A helix phenylalanine flanked by acidic side chains was the most distinctive residue of this site on SH3 domain-binding glutamic acid-rich-like protein 3, and the binder set against it was a nanobody. All structures here were computed, and each mutation's effect was inferred from a model's assessment of the interface, with nothing measured.

Target sequence: MGVIVYVSSVSSSTELKKHQQKITMVLDGKKIPYEVKDIASSEEAKTEMKHLAGVDAHPPQIANDNVYCGDFFGFDEAVESEELTQFLKL

Starting nanobody: ELQLVESGGGLVQAGGSLTVSCAASGFTLSKYIMHWSRQAPGKERELVATITSRGSTYYADTVKGRFTISRDNAKNTLYLQMNSLKPEDTAMYYCARQESRSSPYFYWGQGTQVTVSG

Structure prediction before any mutation:
């Protein structure tokens, strides 16, 4: 029960790496517990992410248990609006 | 009545510049996360640039330093200024609205073709 961050550990995209890092850095800094699921190393994680975020979704994606929270852009906007708790469904 | 209408595409020489526009109606553009994406024949759609409701901008590695996303809130219009164009930038360019911060759904325009020759 809790926040899940779906990531990919294999990517040539500098921007994807930065987005993933920003999510975990913010969660760590605010001491919000979360689990990381790597879609590059787990087909189950990839299937879970696409079920929540859509078949065309790309990491990173964020959920709380079975409830979709949003992608990096939604997360970043929630942080800037000081609505992160609401975004994470906490 | 919700619409996204792209325009400004065309043929341009390599190294040239072009600005494409997306006129929004039926909603206030500045309240949403907005994107430009592109799709070349035989390739997957690629996210190119994003502007958040507060004005933060993000770019794909392939266009960073060459493309600029912006908006004119008074005209309810999104822009993509493309400089130093390459043949690889040839694609259909789409404007998209992210439905909400927490939605996996996007509302797409019909696109405008950009062709870079030479």
């Amino acid at each position: 029960m809790g926040v899940i961050v779906y990531v990919s550990s294999v990517s040539s995209s500098t921007e994807l790496k930065k987005h993933q890092q920003k999510i975990t850095m913010v969660l760590d800094g605010k001491k919000i517990p979360y689990e990381v699921k790597d879609i590059a190393s787990s087909e189950e994680a990839k299937t879970e992410m696409k079920h929540l975020a859509g078949v065309d979704a790309h990491p990173p994606q964020i959920a709380n248990d079975n409830v979709y929270c949003g992608d990096f852009f939604g997360f970043d906007e929630a942080v800037e609006s000081e609505e992160l708790t609401q975004f994470l469904k906490l | 009545e919700l619409q996204l209408v792209e325009s400004g595409g065309g043929l341009v020489q390599a190294g040239g510049s072009l600005t494409v526009s997306c006129a929004a109606s039926g909603f206030t553009l500045s309240k949403y996360i907005m994107h430009w994406s592109r799709q070349a024949p035989g390739k997957e759609r690629e996210l190119v640039a994003t502007i958040t409701s507060r004005g933060s901008t993000y770019y794909a590695d392939t266009v960073k330093g060459r493309f600029t996303i912006s908006r004119d809130n008074a005209k309810n219009t999104l822009y993509l200024q493309m400089n130093s164009l390459k043949p690889e930038d040839t694609a259909m360019y789409y404007c998209a609205r992210q439905e909400s911060r927490s939605s996996p759904y996007f509302y797409w325009g019909q696109g405008t073709q950009v062709t870079v020759s030479g």

Numbering is sequential along each chain and follows no antibody scheme. In the starting complex that phenylalanine, target F73, was surrounded by binder I33, H35, L47, T50 and Y58. CDR2 hydrogen-bonded to the target's D76, E77 and E80, CDR3 reached across to its Y68, C69, D71 and F87, and framework residues D61 and K64 lay beside its E15. Each mutant was made from the incumbent, meaning the best design up to that point.

I33→Y, in CDR1, made the nanobody far less likely to bind, by the model. The isoleucine had rested against target F73 and E77, whereas the tyrosine mutant could not be placed on the target with any confidence. An aromatic ring can be a good partner for phenylalanine, but F73 already had close neighbours, and there was probably no room for a longer, rigid side chain.

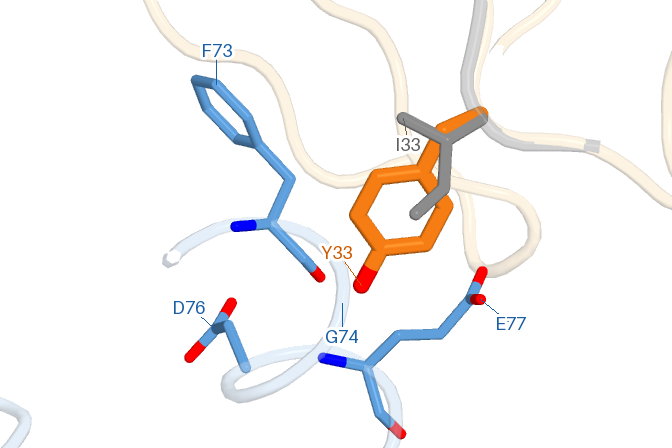
I33→Y overlaid on the incumbent's pose, with the old side chain in gray, the new one in orange and target F73, G74, D76 and E77 in blue. These views use one predicted model apiece and draw its polar contacts as dashes; the text goes by what most predictions agree on, which may be fewer bonds.

Y58→R, in CDR2, was expected to reduce affinity sharply. The tyrosine had done double duty, with its ring against target F72 and F73 and a hydrogen bond to D76. Arginine could in principle pair with that aspartate, but no reliable complex emerged. The likely lesson was that a complementary charge could not replace a ring that suited both the oily and the polar parts of this patch.

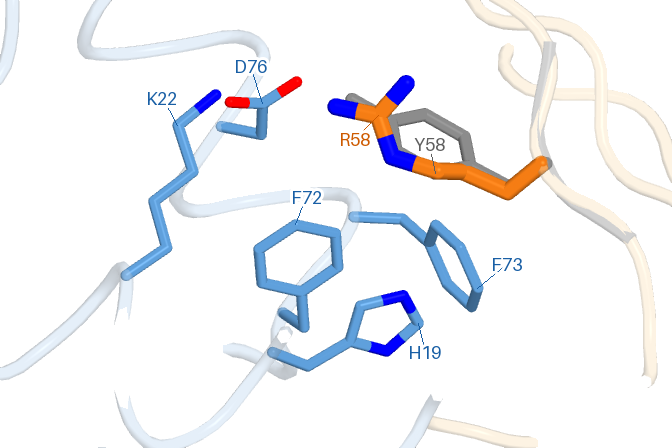
Y58→R overlaid on the incumbent's pose, near target F72, F73 and D76.

S102→N, in CDR3, gave a better predicted binder. Serine had hydrogen-bonded to the backbone of target C69. Asparagine kept that bond, added another to the backbone of target F87, and lay against both residues. Its amide extends farther than a hydroxyl and offers separate donor and acceptor groups, which plausibly let it bridge these two stretches of the target. This mutant became the incumbent.

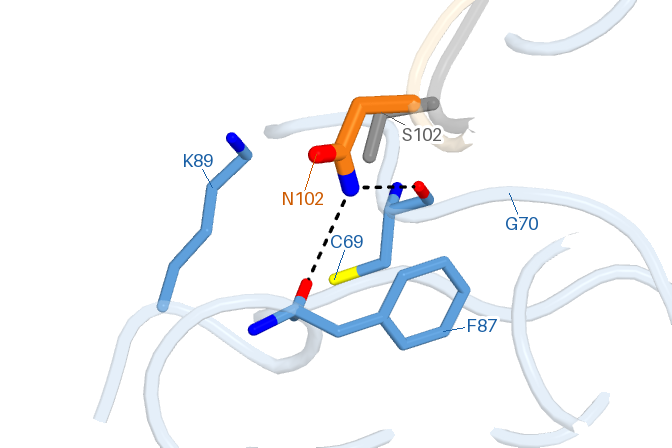
S102→N with target C69, G70, F87 and K89.

S56→Y, in CDR2, was expected to hurt. The serine had hydrogen-bonded to target E80, and tyrosine did the same while also leaning on the glutamate. On paper that was extra contact, so the contacts did not explain the decline. Serine stayed.

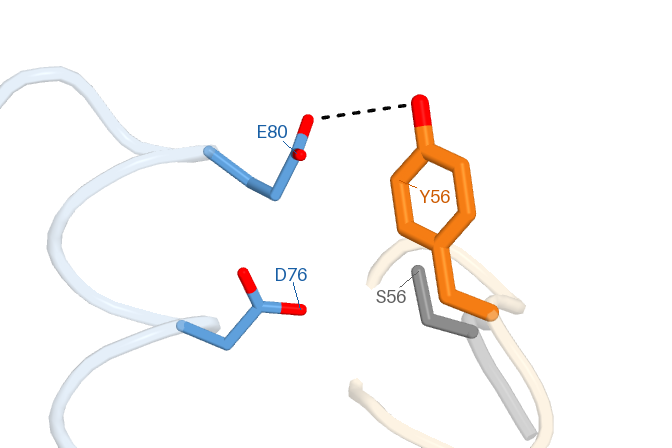
S56→Y beside target D76 and E80.

Y105→R, in CDR3, was expected to enhance affinity. Neither the tyrosine nor the arginine touched the target consistently, so no direct interaction accounted for the gain. Extra positive charge may have suited the acidic surface from a distance, or the mutation may have influenced the shape of the loop, but both ideas were guesses. R105 was carried forward alongside N102 in the new incumbent.

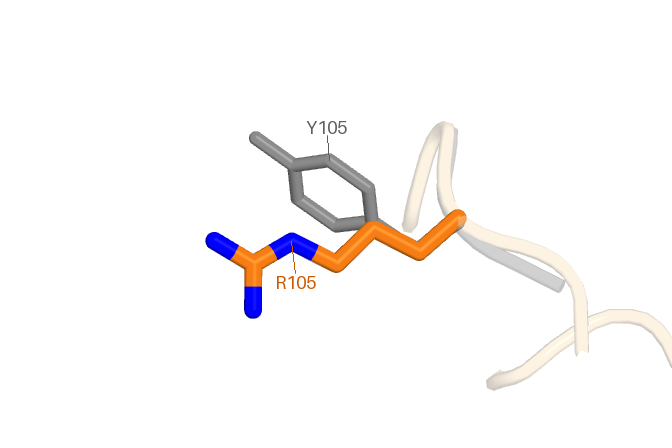
Y105→R, with no target residue near enough to be drawn.

With S56→H, predicted affinity stayed about where it was. Histidine gave up serine's hydrogen bond to target E80 and simply rested against that residue. This suggested that the bond was replaceable, but the exchange offered no advantage and was not kept.

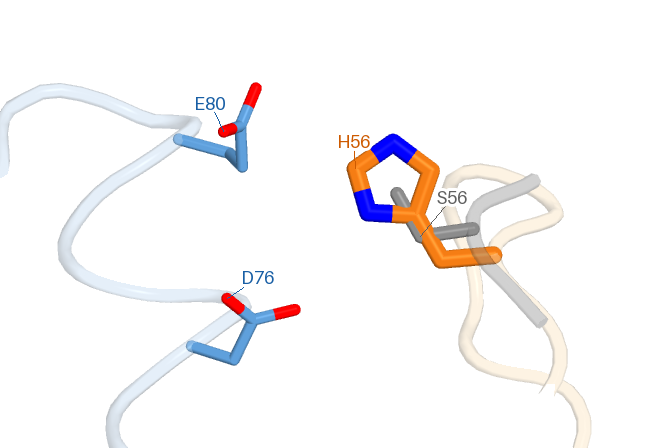
S56→H beside target D76 and E80.

S56→Y, now made with R105 present, produced a poorer predicted binder. As before, tyrosine preserved the hydrogen bond to target E80 and added contact with it. This time binder N102 also stopped resting against target F87. Getting the same result in both backgrounds suggested a problem with tyrosine itself, perhaps a small shift in how the nanobody sat.

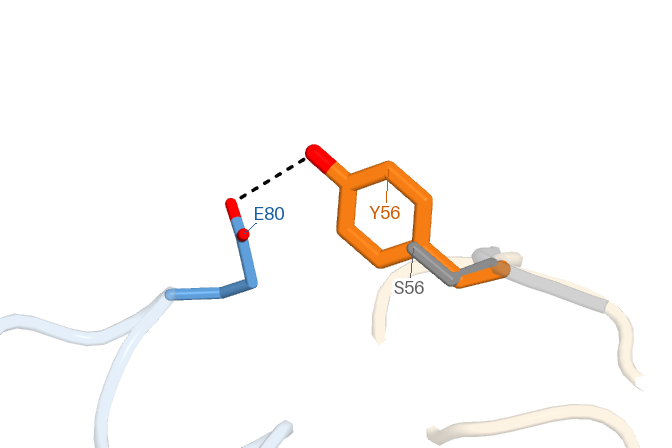
S56→Y next to target E80.

R101→I, in CDR3, was expected neither to help nor to hurt appreciably. Arginine had formed salt bridges with target E77 and E83 while lying along G74, A78 and F87. Isoleucine lost the bridges and touched target G74, E77 and F87. Elsewhere, binder R54 gained a salt bridge to target E80, and binder N102 lost its packing against target F87. Exposed ion pairs are often worth less than they look, because both partners must shed water to form them, and the new bridge may also have compensated. The incumbent kept R101.

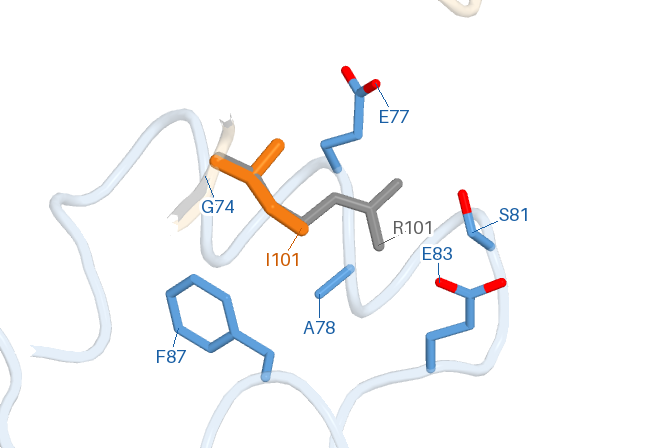
R101→I among target G74, E77, A78, E83 and F87.

P104→L left the design less likely to bind, by the model. This CDR3 proline had sat against target A53 and Y68. Leucine kept Y68 but exchanged A53 for target A57 and D71. Binder T52 picked up a hydrogen bond to target E80, while binder N102 lost its bond to the backbone of target F87. Proline restricts the backbone, so it had probably helped to hold the loop where the asparagine could reach its partners.

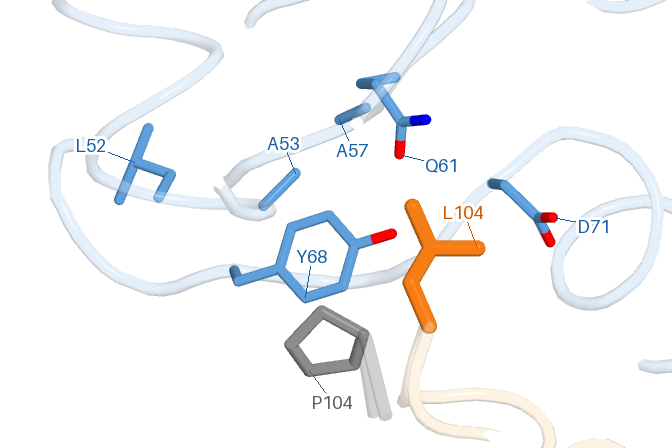
P104→L with target A53, A57, Y68 and D71.

I33→H was expected to hurt badly. In place of isoleucine's fit against target F73 and E77, there was no dependable binding arrangement to inspect. Histidine is smaller than tyrosine, so bulk alone seemed an incomplete explanation for this position. Both replacements were flat rings bearing polar atoms, and the spot apparently preferred a branched aliphatic side chain.

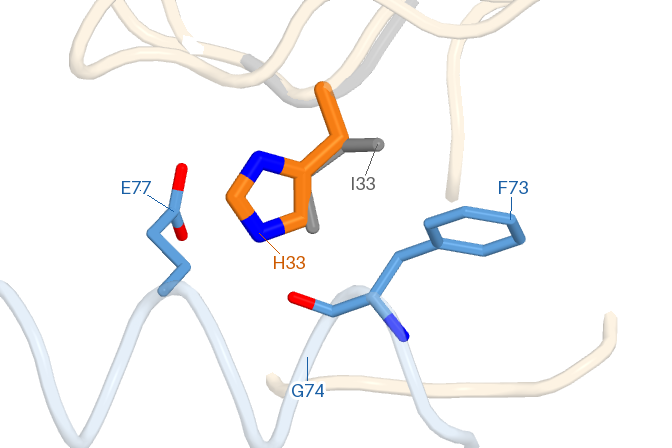
I33→H overlaid on the incumbent's pose, near target F73, G74 and E77.

S53→R, in CDR2, made little difference to predicted affinity. Serine had hydrogen-bonded to target E77 through both backbone and side chain. Arginine kept the backbone bond, lay along E77 and formed a salt bridge with it. Farther away, binder N102 gained hydrogen bonds to target C69 and K89, and binder D61 gained one to target E15 while losing one to T14. Binder I33 lost contact with target E77, and binder K64 lost its salt bridge to target E15. The gains and losses seemed to cancel, and the incumbent stood.

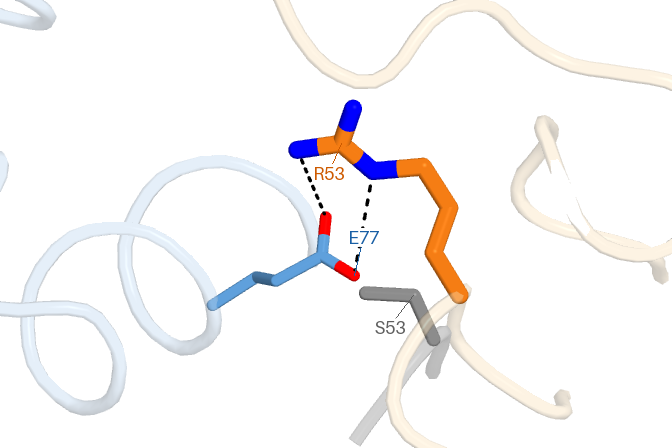
S53→R next to target E77.

S56→R was about as likely to bind as the incumbent, by the model, and was not adopted. Serine's hydrogen bond to target E80 gave way to salt bridges with both D76 and E80, but the arginine also came close to target K22. Repulsion from that lysine may have offset the new pairing, since even this acidic patch had a positive charge at its edge.

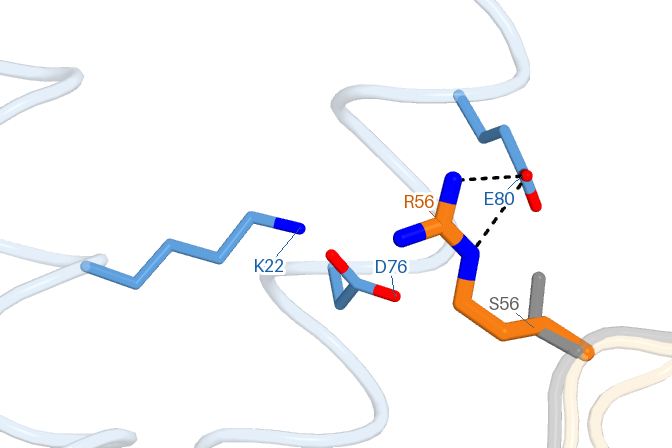
S56→R with target K22, D76 and E80.

S103→G, in CDR3, yielded a far poorer predicted binder. The serine had only grazed target Y68, yet without it the model found no convincing placement for the nanobody. So slight a contact could hardly explain the loss. Glycine allows many more backbone conformations, and it may have loosened the loop between binder N102 and P104.

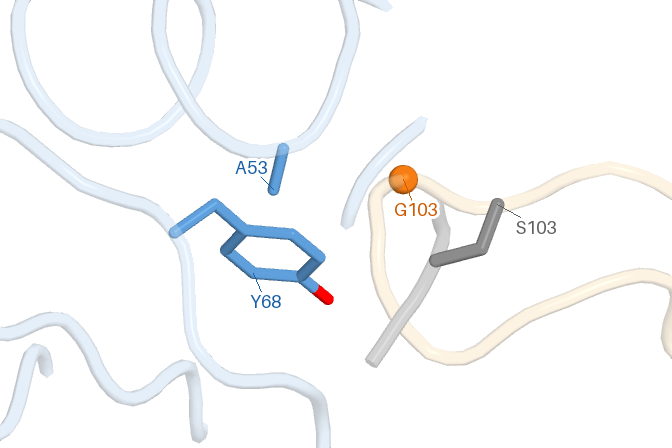
S103→G near target A53 and Y68.

N102→V was expected to reduce affinity greatly. Asparagine had hydrogen-bonded to the backbone at target C69 and F87, and the valine mutant gave no trustworthy complex. Valine's side chain cannot form such bonds, and it branches close to the main chain. Together with the earlier serine, this suggested that the position needed a polar group, preferably one with asparagine's reach.

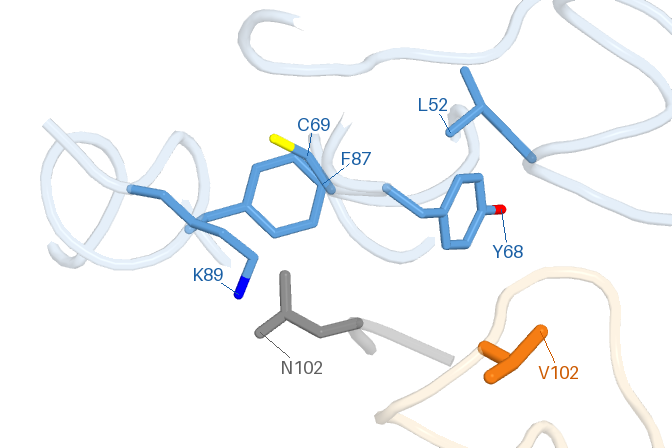
N102→V overlaid on the incumbent's pose, near target Y68, C69, F87 and K89.

After S103→Y, the nanobody was much less likely to bind, by the model. Where serine had brushed target Y68, the large ring still only brushed L52 and Y68. The losses appeared elsewhere: binder S53 gave up its backbone hydrogen bond to target E77, and binder R101 lost both its salt bridge to E77 and its contact with target A78. With glycine and tyrosine both faring so poorly, S103 probably mattered for the shape of the loop.

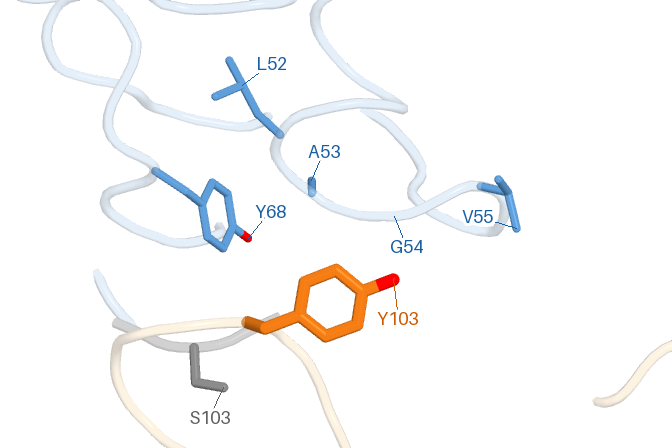
S103→Y with target L52, A53, G54, V55 and Y68.

Q98→Y, near the base of CDR3, was expected to hurt severely. Glutamine had hydrogen-bonded to target D71, while the mutant's position on the target was too uncertain to read contacts from. Tyrosine can also donate a hydrogen bond, but its hydroxyl sits at the end of a stiff ring, which may have overshot the aspartate or crowded the interface.

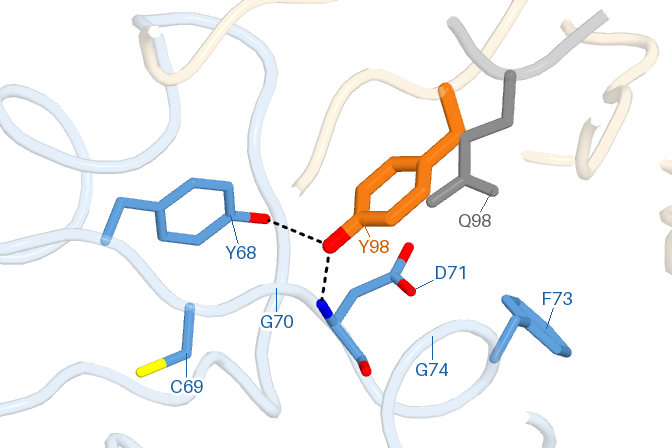
Q98→Y overlaid on the incumbent's pose, near target Y68, D71, F73 and G74.

S53→K made a much poorer predicted binder. Lysine retained the backbone hydrogen bond to target E77 and lay against it, but lost serine's side-chain bond without forming the salt bridge that arginine had made. Binder R54 gained a bridge to target E80, whereas binder S56 lost its bond to E80 and binder N102 let go of target F87 altogether. Since serine and arginine were both tolerated, a direct polar link from the side chain to E77 may have counted for more than positive charge.

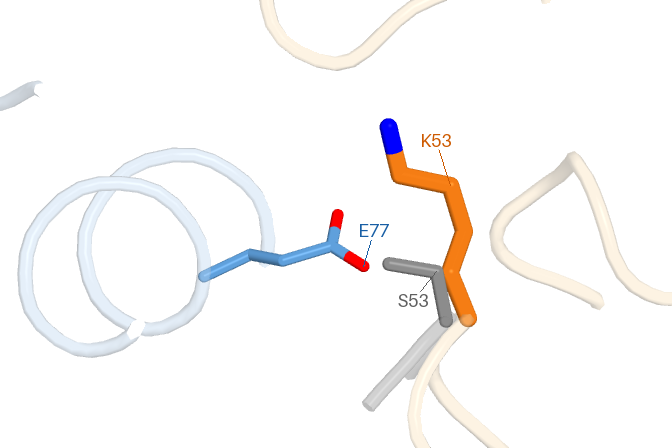
S53→K next to target E77.

The best design overall carried S102→N and Y105→R. It was a far better predicted binder than the starting nanobody, although confidence in its modelled interface was only moderate.

Final nanobody: ELQLVESGGGLVQAGGSLTVSCAASGFTLSKYIMHWSRQAPGKERELVATITSRGSTYYADTVKGRFTISRDNAKNTLYLQMNSLKPEDTAMYYCARQESRNSPRFYWGQGTQVTVSG

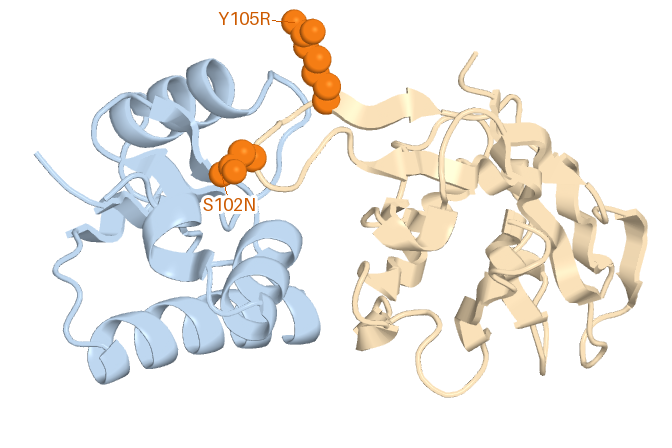
The final complex, with the target in pale blue, the binder in pale orange and the side chains changed by S102→N and Y105→R as orange spheres.

What the predictions favored against this target was a close, largely nonpolar fit around its F73, bordered by well-placed hydrogen bonds. On the binder, that meant a branched aliphatic residue at 33 and a tyrosine at 58 to meet both the target's phenylalanines and its D76. Binder H35, L47 and T50 completed the enclosure but were never varied. In CDR3, the model preferred glutamine at 98 for target D71 and asparagine at 102 for the backbone of target C69 and F87. It also preferred serine at 103 and proline at 104, probably for loop shape, and arginine over tyrosine at 105 for reasons the contacts did not reveal.

There was more latitude facing the glutamates, where binder position 53 accepted serine or arginine, 56 accepted serine, histidine or arginine, and 101 accepted arginine or isoleucine. Extra salt bridges there brought no clear predicted gain. The predictions argued against polar rings at 33, arginine at 58, lysine at 53, valine at 102, glycine at 103, leucine at 104, and tyrosine at 56, 98 or 103.